Biochemist: The surface our antibody Fv covers on mialostatin, from the tick Ixodes ricinus, takes in part of a helix, a strand and a long loop.

The target is: GSASRSKRALVGGWKTQDPTNPKFENLAHYAVSTQVEGREYYDTVLELLEVQTQIVAGVNYKLKFTTTQSTCKIETGVEYSKELCQPKTNKVEAVCTSIIYTVPWQNIKRVLSYHCDAPNDV

The starting Fv is: VH: QVQLVQSGAEVKKPGASVKVSCKASGYIDTPGAVHWVRQAPGQGLEWMGRINPLNGKTKYAPRLQDRVTMTRDTSTSTVYMELSSLRSEDTAVYYCARNINPETEYWGQGTTVTVSS VL: DVVMTQSPLSLPVTLGQPASISCKSSQSLVFTIGISMLNWFQQRPGQSPRRLIYWAAKRDSGVPDRFSGSGSGTDFTLKISRVEAEDVGVYYCMQQLYIPQTFGQGTRLEIK

Folding the sequences together gives this model.
Amino acid sequence: GSASRSKRALVGGWKTQDPTNPKFENLAHYAVSTQVEGREYYDTVLELLEVQTQIVAGVNYKLKFTTTQSTCKIETGVEYSKELCQPKTNKVEAVCTSIIYTVPWQNIKRVLSYHCDAPNDV
Amino acid sequence: QVQLVQSGAEVKKPGASVKVSCKASGYIDTPGAVHWVRQAPGQGLEWMGRINPLNGKTKYAPRLQDRVTMTRDTSTSTVYMELSSLRSEDTAVYYCARNINPETEYWGQGTTVTVSS
Amino acid sequence: DVVMTQSPLSLPVTLGQPASISCKSSQSLVFTIGISMLNWFQQRPGQSPRRLIYWAAKRDSGVPDRFSGSGSGTDFTLKISRVEAEDVGVYYCMQQLYIPQTFGQGTRLEIK
């Protein structure tokens, strides 16, 4: 009976992950390092708030994190790193969401989307 | 294990162009800009420029900027360096180099370019 | 261009003895948070260069602890506490703060 074993791929299956796992923080730093258009300084990550994963032909990571301006000017010879490009202040300047597509065994890591909103006053 | 694999040796005549490729083999956790450095026989190291793999933006050494072009192919994780109007002084080994994080830098095996009449 | 000046240019050393290489920059290499953007490289005979030290004093992954870097601003030193046979090669300092990035002339280390 072949019909009794048919299976459908799950679509939109995002699974929540523990944002305190350091590997996800590294992905957030990768996301900010890619955002150079219209900026004089790199942004950097203050706090990783949420992480979701989705299995595709690889893994998509959906990250929500806070950012602020870092000490690293983009125009220099210096490349972004978490350790060098520290926050100028501890004031949250944006809340950003980014989706990162990865296929580690094919050396693929690509930011699919990056969107930031101003933090809300309360 | 990550390796940067470069295209093979080339022999060129003065006035020609050469295009060297650099492809990442294996996993790169945090890819940095790709730098090109050359070394003439018996000489030291000369930085030629870099390319940002995300947006394709380049910075070139001023003395080479008229003749060097760096490009990327994101679908194949490959970066190219093209040097035009070759002279005998361009005879060198050409290296690509890339950080995978602040603590780890990888270099390609080098590509020998010989310019002779 | 920022000029990087190394001394000595030739350094014969007895196995097991320390070695020291000086590098001077024509401009300060201090960047944000007080870190100097100075690297040290080793090139063994017939091989590609290998980074030993970044940010003046941090060892690259996998570099033995007998290699150490020091200095800030314009004056930098690479030390090898006990030279081994595999340390033969040419050593370069390099600044990565300014464009073009520039290397020193190299110091050839040999076993005498």

How do they meet?

Structural biologist: Binding changes are judged from predictions, and neither they nor the structures come from laboratory measurements. Numbering is sequential along each chain; binder residues carry VH or VL, and the rest are the target's. VH CDR-H1 reaches Y30 on the helix, N107 and K109 on the strand, and E79 in the loop. VL covers more of that loop, around T71, G77, V78 and L84. Each round mutates the incumbent, the best design so far.

Biochemist: What happens with VH G32N and VL T32V/M37L?

Structural biologist: VH G32 grazes E79, VL T32 hydrogen-bonds to T71 and touches L84, and VL M37 lies against V78 and L84. Predicted affinity falls. No reliable pose emerges, so the contacts cannot say which mutation is responsible.

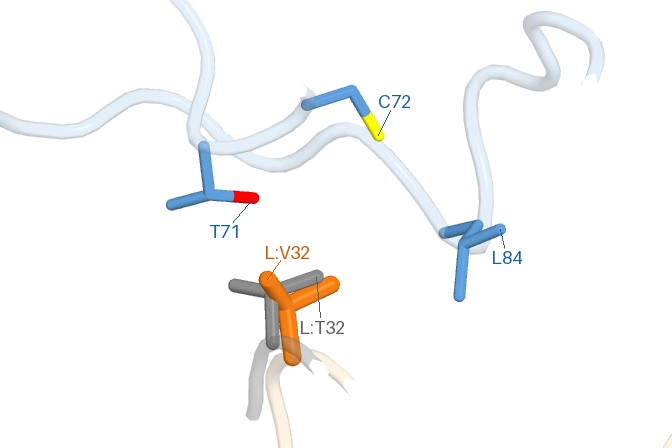
VL T32V is shown with the old side chain gray, the new one orange, and target T71, C72 and L84 blue. These views use one predicted model apiece and draw its polar contacts as dashes; the discussion ignores those that don't recur across predictions.

Biochemist: And VH D29W/R50K with VL F31Y/T32E?

Structural biologist: VH D29 forms a salt bridge with K109, VH R50 bonds to the T76 backbone, VL F31 covers C72, V78 and L84, and VL T32 meets T71 and L84. Predicted affinity holds about level, so the incumbent stays. VH W29 trades the salt bridge for a backbone hydrogen bond to Y30, while VH K50 and VL Y31 keep most of the old contacts, so gains may offset losses.

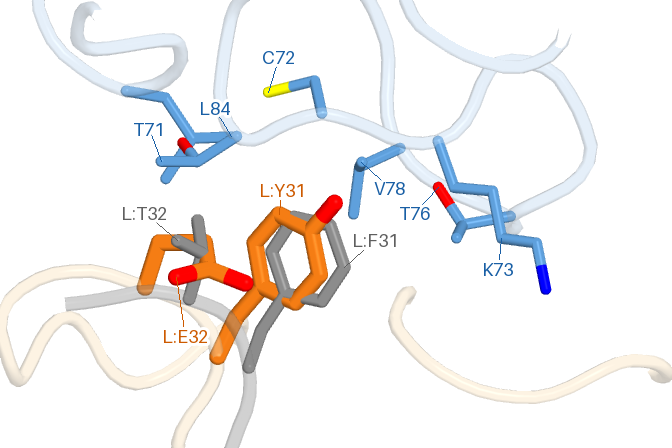
VL F31Y/T32E appears with target T71, C72, V78 and L84.

Biochemist: What about VH N52R with VL I99L?

Structural biologist: VH N52, in CDR-H2, has no consistent partner, and VL I99, in CDR-L3, rests on G77. The modelled interaction gets slightly stronger, and both are kept. VH R52 hydrogen-bonds to Y42 and the I74 backbone and pairs with E79, while VL L99 adds T76. Arginine's reach and charge plausibly help, though hydrogen bonds lost elsewhere may limit the gain.

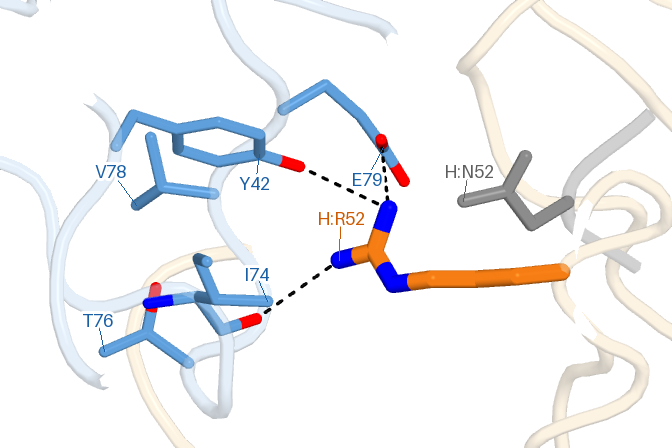
VH N52R is drawn among target Y42, I74 and E79.

Biochemist: How does VH D29Q/P31Q with VL T32H/W55A fare?

Structural biologist: VH D29 now pairs with R110, VH P31 sits on the helix, VL T32 meets T71 and the L84 backbone, and VL W55 covers E83 and L84. Predicted affinity falls sharply, with no dependable pose. Removing a charge, a rigid proline and a large ring together probably costs too much.

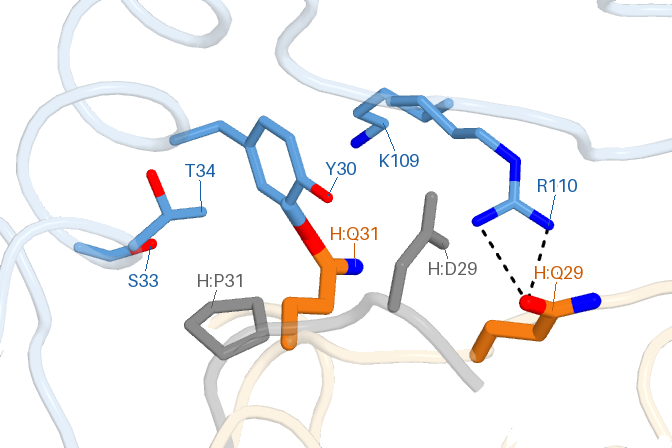
VH D29Q/P31Q is shown beside target Y30, S33, T34 and R110.

Biochemist: What does VL F31H do alone?

Structural biologist: This CDR-L1 phenylalanine lies over C72, V78 and L84. The mutation is predicted to diminish binding. There is no trustworthy pose, but a smaller, more polar ring may cover that hydrophobic patch less well in this background.

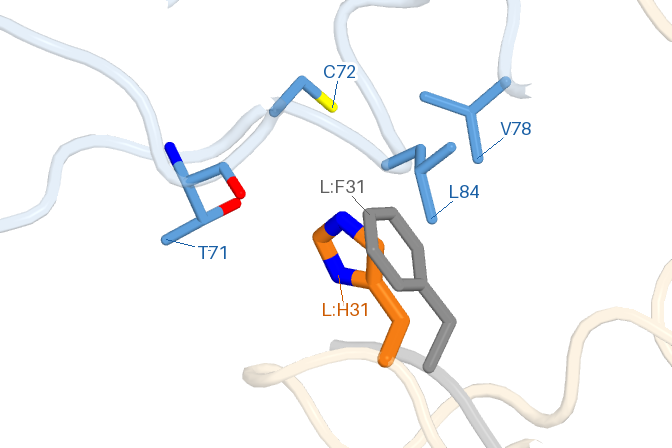
VL F31H appears near target C72, V78 and L84.

Biochemist: And VL T32V/Q96D/Q101L?

Structural biologist: VL T32 touches T71 and bonds to the L84 backbone, while both glutamines skim the loop around G77. The set is predicted to be harmless, but is not adopted. VL V32 keeps T71 without the hydrogen bond. VH R50 regains the T76 backbone as VH D29 loses its salt bridge, perhaps an even trade.

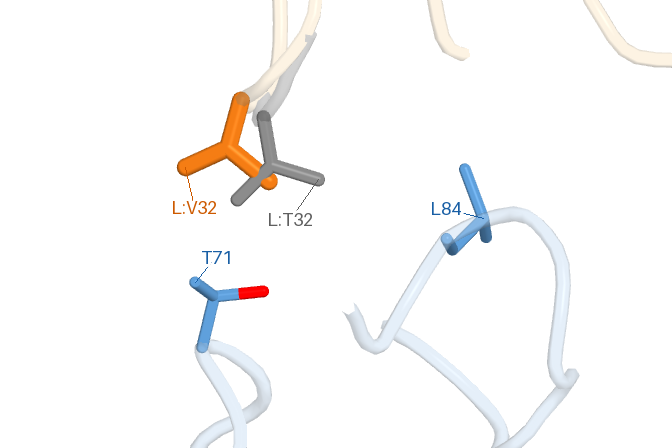
VL T32V is drawn with target T71 and L84.

Biochemist: What comes of VL T32N/S36N?

Structural biologist: VL T32 has those same contacts, and VL S36 has no regular partner. Predicted affinity hardly moves, and the incumbent stands. VL N32 hydrogen-bonds to both T71 and the L84 backbone, while VL N36 stays unengaged. Extra polar bonding here seems to offer little.

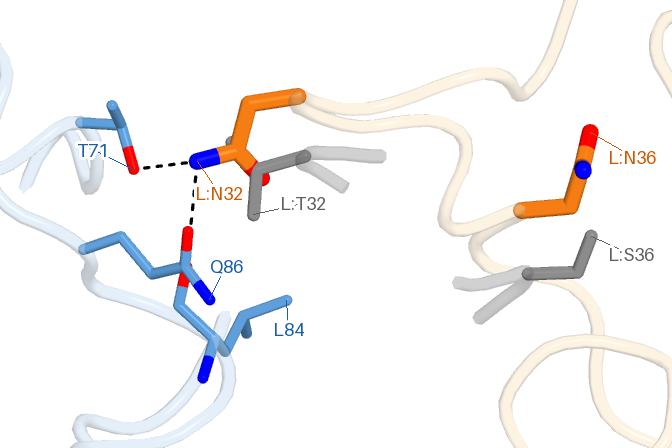
VL T32N/S36N is shown alongside target T71, L84 and Q86.

Biochemist: How about VH I100L with VL T32V/Q96E?

Structural biologist: VH I100, in CDR-H3, makes no lasting contact, VL T32 still meets T71 and L84, and VL Q96 brushes G77, V78 and E79. Predicted affinity rises, making this the incumbent. VL V32 nestles against T71 and L84, and VH R50 and VL L97 bond to the loop's backbone. Valine plausibly suits L84, but it also featured in rounds without a gain, so the combination gets the credit.

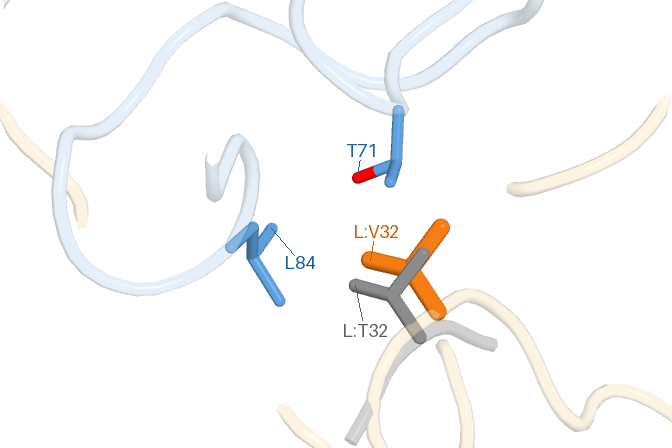
VL T32V appears next to target T71 and L84.

Biochemist: What of VH I28T/T30V with VL M37L?

Structural biologist: VH I28 leans on N107, VH T30 grazes Y30, and VL M37 contacts V78 and L84. The modelled interaction gets weaker. VH T28 hydrogen-bonds to the N107 backbone and VL L37 keeps both partners, but VH P31 loses S33 and T34. CDR-H1 may be gaining the strand at the helix's expense.

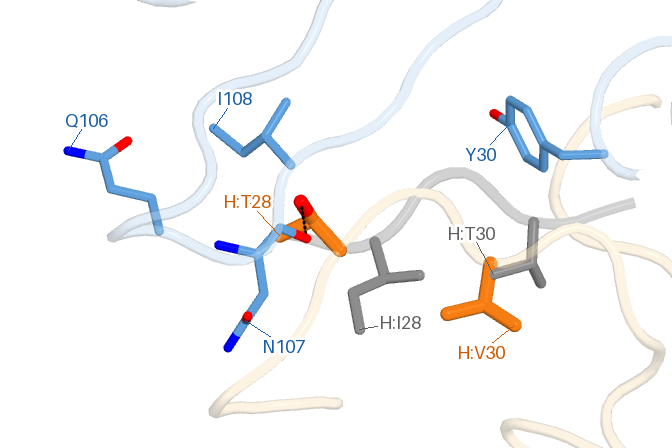
VH I28T/T30V is drawn near target Y30, N107 and I108.

Biochemist: And VH N99K by itself?

Structural biologist: VH N99 has no stable contact. Predicted affinity is essentially unchanged, so asparagine stays. The lysine only brushes G77 and E79, apparently without forming a salt bridge.

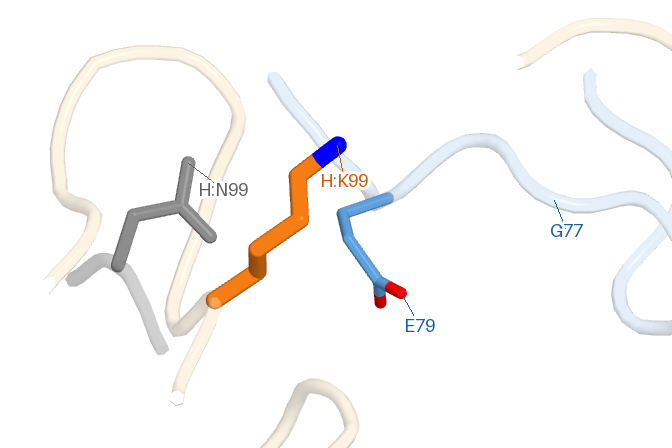
VH N99K is shown with target G77 and E79.

Biochemist: What happens with VH P31V and VL D60A?

Structural biologist: VH P31 rests on Y30, S33 and T34, while VL D60 lacks a regular partner. The modelled interaction stays about as strong, and neither is kept. VH V31 retains only Y30, but a new hydrogen bond from VH Y27 to R110 may compensate.

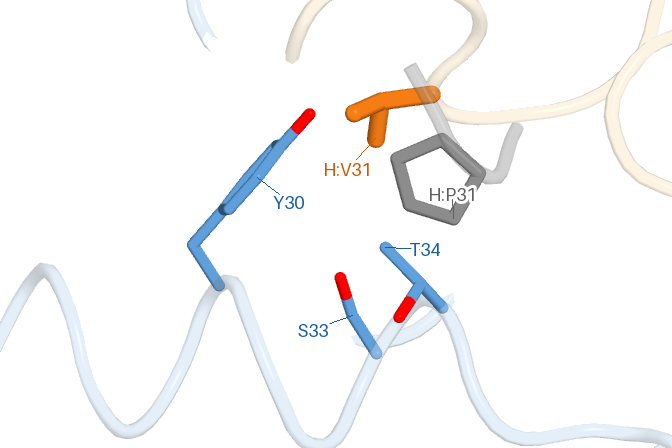
VH P31V appears beside target Y30, S33 and T34.

Biochemist: How does VH H35Y with VL W55Y/E96T/L97T do?

Structural biologist: VH H35 and VL E96 lightly touch the loop, VL W55 covers E83 and L84, and VL L97 bonds backbone to backbone with G77. This round is predicted to be harmful. VL Y55 keeps its partners and bonds to S81, but the other mutated residues disengage, and VH R52 loses its salt bridge. A poorer fit around G77 and E79 is a possible cause.

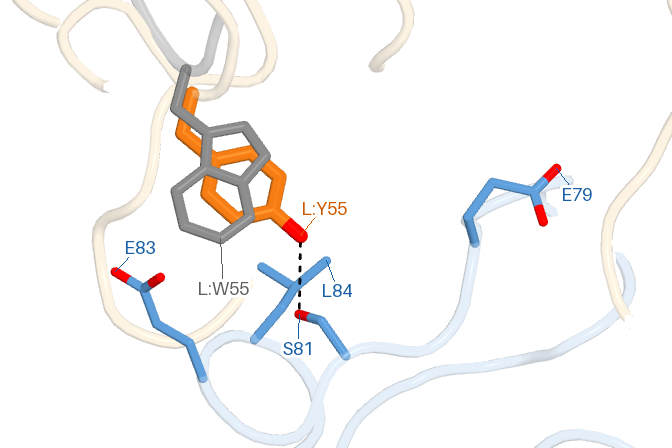
VL W55Y is drawn among target S81, E83 and L84.

Biochemist: And VH G26V/N55D with VL I35L/W55Y?

Structural biologist: VH G26 skims Q106 and N107, VH N55 skims V36 and E37, VL I35 rests on L84, and VL W55 on E83 and L84. Predicted affinity decreases steeply, and no reliable pose remains. Aspartate might repel E37, or the packing around L84 might suffer, but neither effect is isolated.

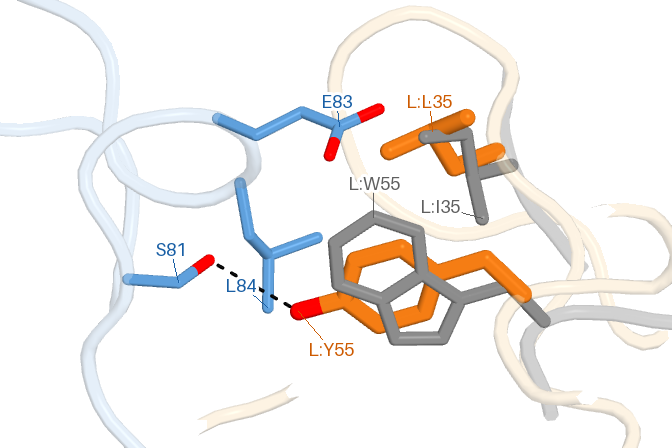
VL I35L/W55Y is shown near target S81, E83 and L84.

Biochemist: What does VH A33Y do?

Structural biologist: This CDR-H1 alanine hydrogen-bonds to E79 through its backbone. The mutation is predicted to boost binding and is carried forward. Tyrosine keeps that bond and adds packing against G77, probably filling space that alanine leaves empty. VH N55 also gains a hydrogen bond to E37, although the VH R52 salt bridge and some bonds to the loop's backbone go.

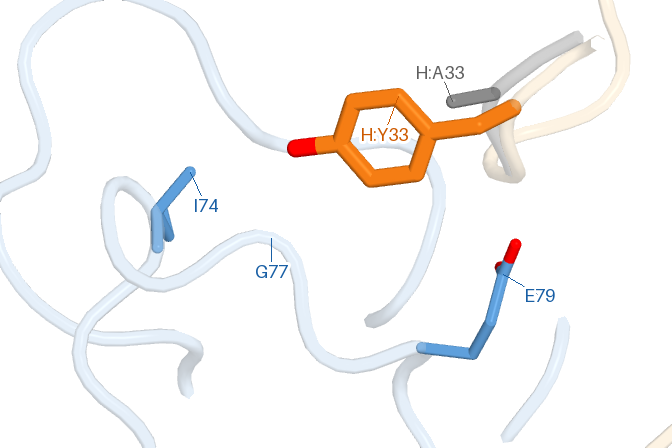
VH A33Y appears with target I74, G77 and E79.

Biochemist: What about VH Y27D/Y33V/L54I?

Structural biologist: VH Y27 lies along N107 and I108, VH Y33 meets G77 and E79, and VH L54 touches T34. Predicted affinity decreases. VH D27 pairs with R110, but VH D29 loses that pairing. VH V33 holds E79 without G77, and VH I54 adds V36. Giving up both aromatic rings probably outweighs the gains.

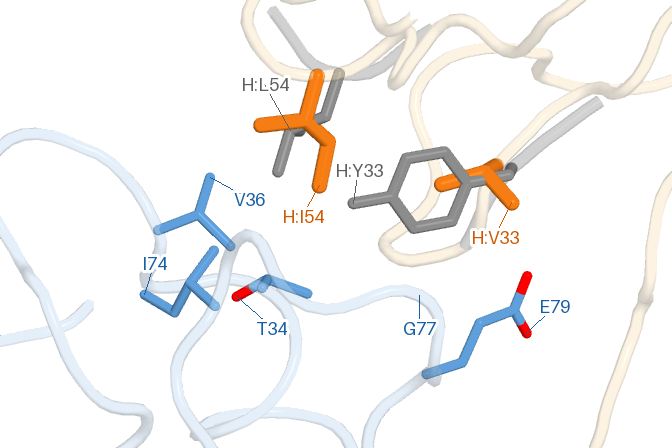
VH Y33V/L54I is drawn with target T34, V36, G77 and E79.

Biochemist: And VL I33Y?

Structural biologist: VL I33 rests against Q86. Here the modelled interaction gets weaker. Tyrosine keeps Q86 and adds T71, so its own contacts do not explain the result, though VH N55 loses its bond to E37.

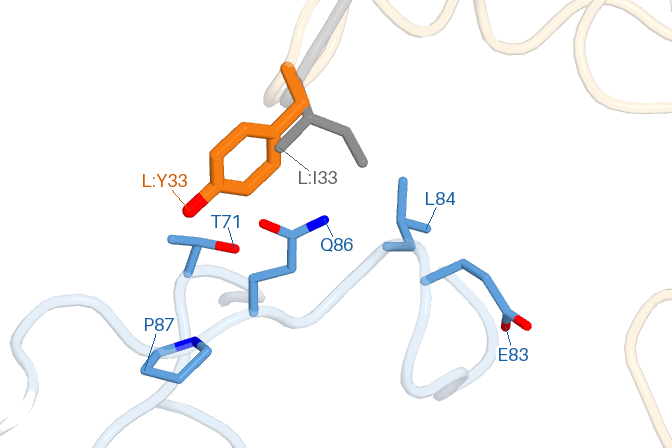
VL I33Y is shown beside target T71, L84 and Q86.

Biochemist: How does VH T30N with VL F31H/I33N/Y98H fare?

Structural biologist: VH T30 grazes Y30, VL F31 covers C72, V78 and L84, VL I33 touches Q86, and VL Y98 has no consistent partner. Predicted affinity increases greatly, giving a new incumbent. VL N33 hydrogen-bonds to the backbones of E83 and L84, VL H31 keeps only V78, and the other two make no lasting contact. VH Y33 and VH R50 also gain bonds to the loop's backbone. A small amide suits exposed backbone, so VL N33 is a plausible contributor, but it is not isolated. VL F31H alone is predicted to be harmful in an earlier background, so context seems to matter.

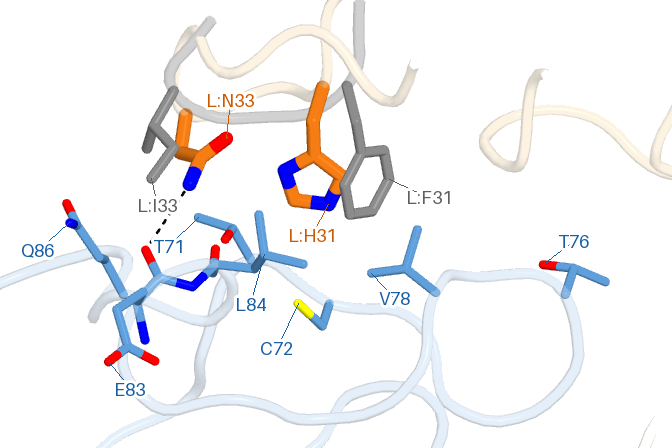
VL F31H/I33N appears among target V78, E83, L84 and Q86.

Biochemist: And VH Y33A/R52K with VL H31F/V32T?

Structural biologist: VH Y33 engages I74 and E79, VH R52 meets V36, Y42 and I74, VL H31 touches V78, and VL V32 touches T71. The modelled interaction gets much weaker, with no dependable pose. Three mutations restore starting residues, undoing the predicted benefit of VH Y33 along the way, and lysine may be unable to reproduce arginine's hydrogen bonds.

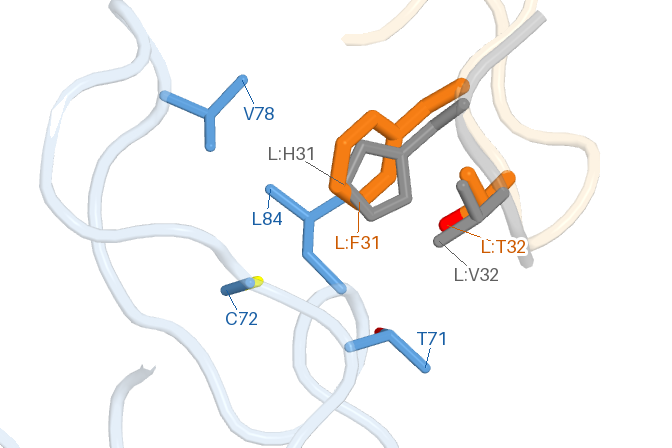
VL H31F/V32T is drawn near target T71, V78 and L84.

Biochemist: Which design comes out best overall?

Structural biologist: The incumbent carrying VH T30N/A33Y/N52R/I100L and VL F31H/T32V/I33N/Q96E/Y98H/I99L. Its predicted affinity is far above that of the start, and its interface is modelled with confidence.

Its sequence is: VH: QVQLVQSGAEVKKPGASVKVSCKASGYIDNPGYVHWVRQAPGQGLEWMGRIRPLNGKTKYAPRLQDRVTMTRDTSTSTVYMELSSLRSEDTAVYYCARNLNPETEYWGQGTTVTVSS VL: DVVMTQSPLSLPVTLGQPASISCKSSQSLVHVNGISMLNWFQQRPGQSPRRLIYWAAKRDSGVPDRFSGSGSGTDFTLKISRVEAEDVGVYYCMQELHLPQTFGQGTRLEIK

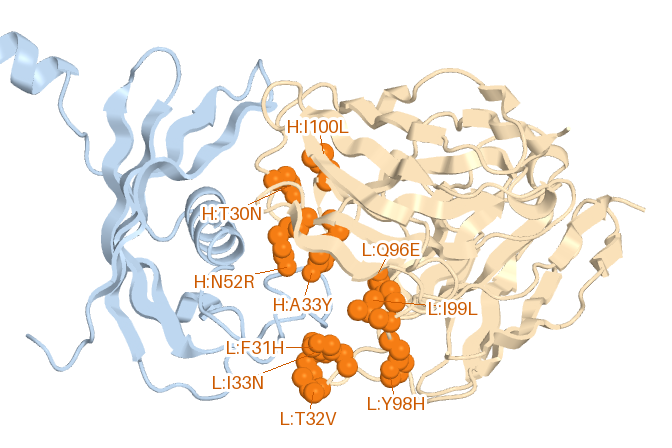
The whole final complex shows the target pale blue and the binder pale orange, with side chains that differ from the start as orange spheres.

Biochemist: So what does this target want from a binder?

Structural biologist: The predictions favor side chains that hydrogen-bond to the long loop's backbone: VH Y33 and VH R52 at I74, VH R50 at E75 and G77, and VL N33 at E83 and L84. Of these, only VH Y33 has support from a single mutation. They also favor hydrophobic cover, with VL I35, VL M37 and VL W55 around L84, and VL V32 on T71, although that position tolerates polar residues too. VH Y27 lays a ring along the strand, VH P31 and VH L54 cover the helix, and VH D29 and VH K57 complement the charges of R110 and E75.

They argue against a bulky tyrosine at VL position 33, and against sets that strip the rings from VH Y27 and VH Y33 or replace VL M37 or VL W55, though blame within those sets is uncertain. Added contacts alone do not guarantee higher predicted affinity, because a gain at one position often comes with a loss elsewhere.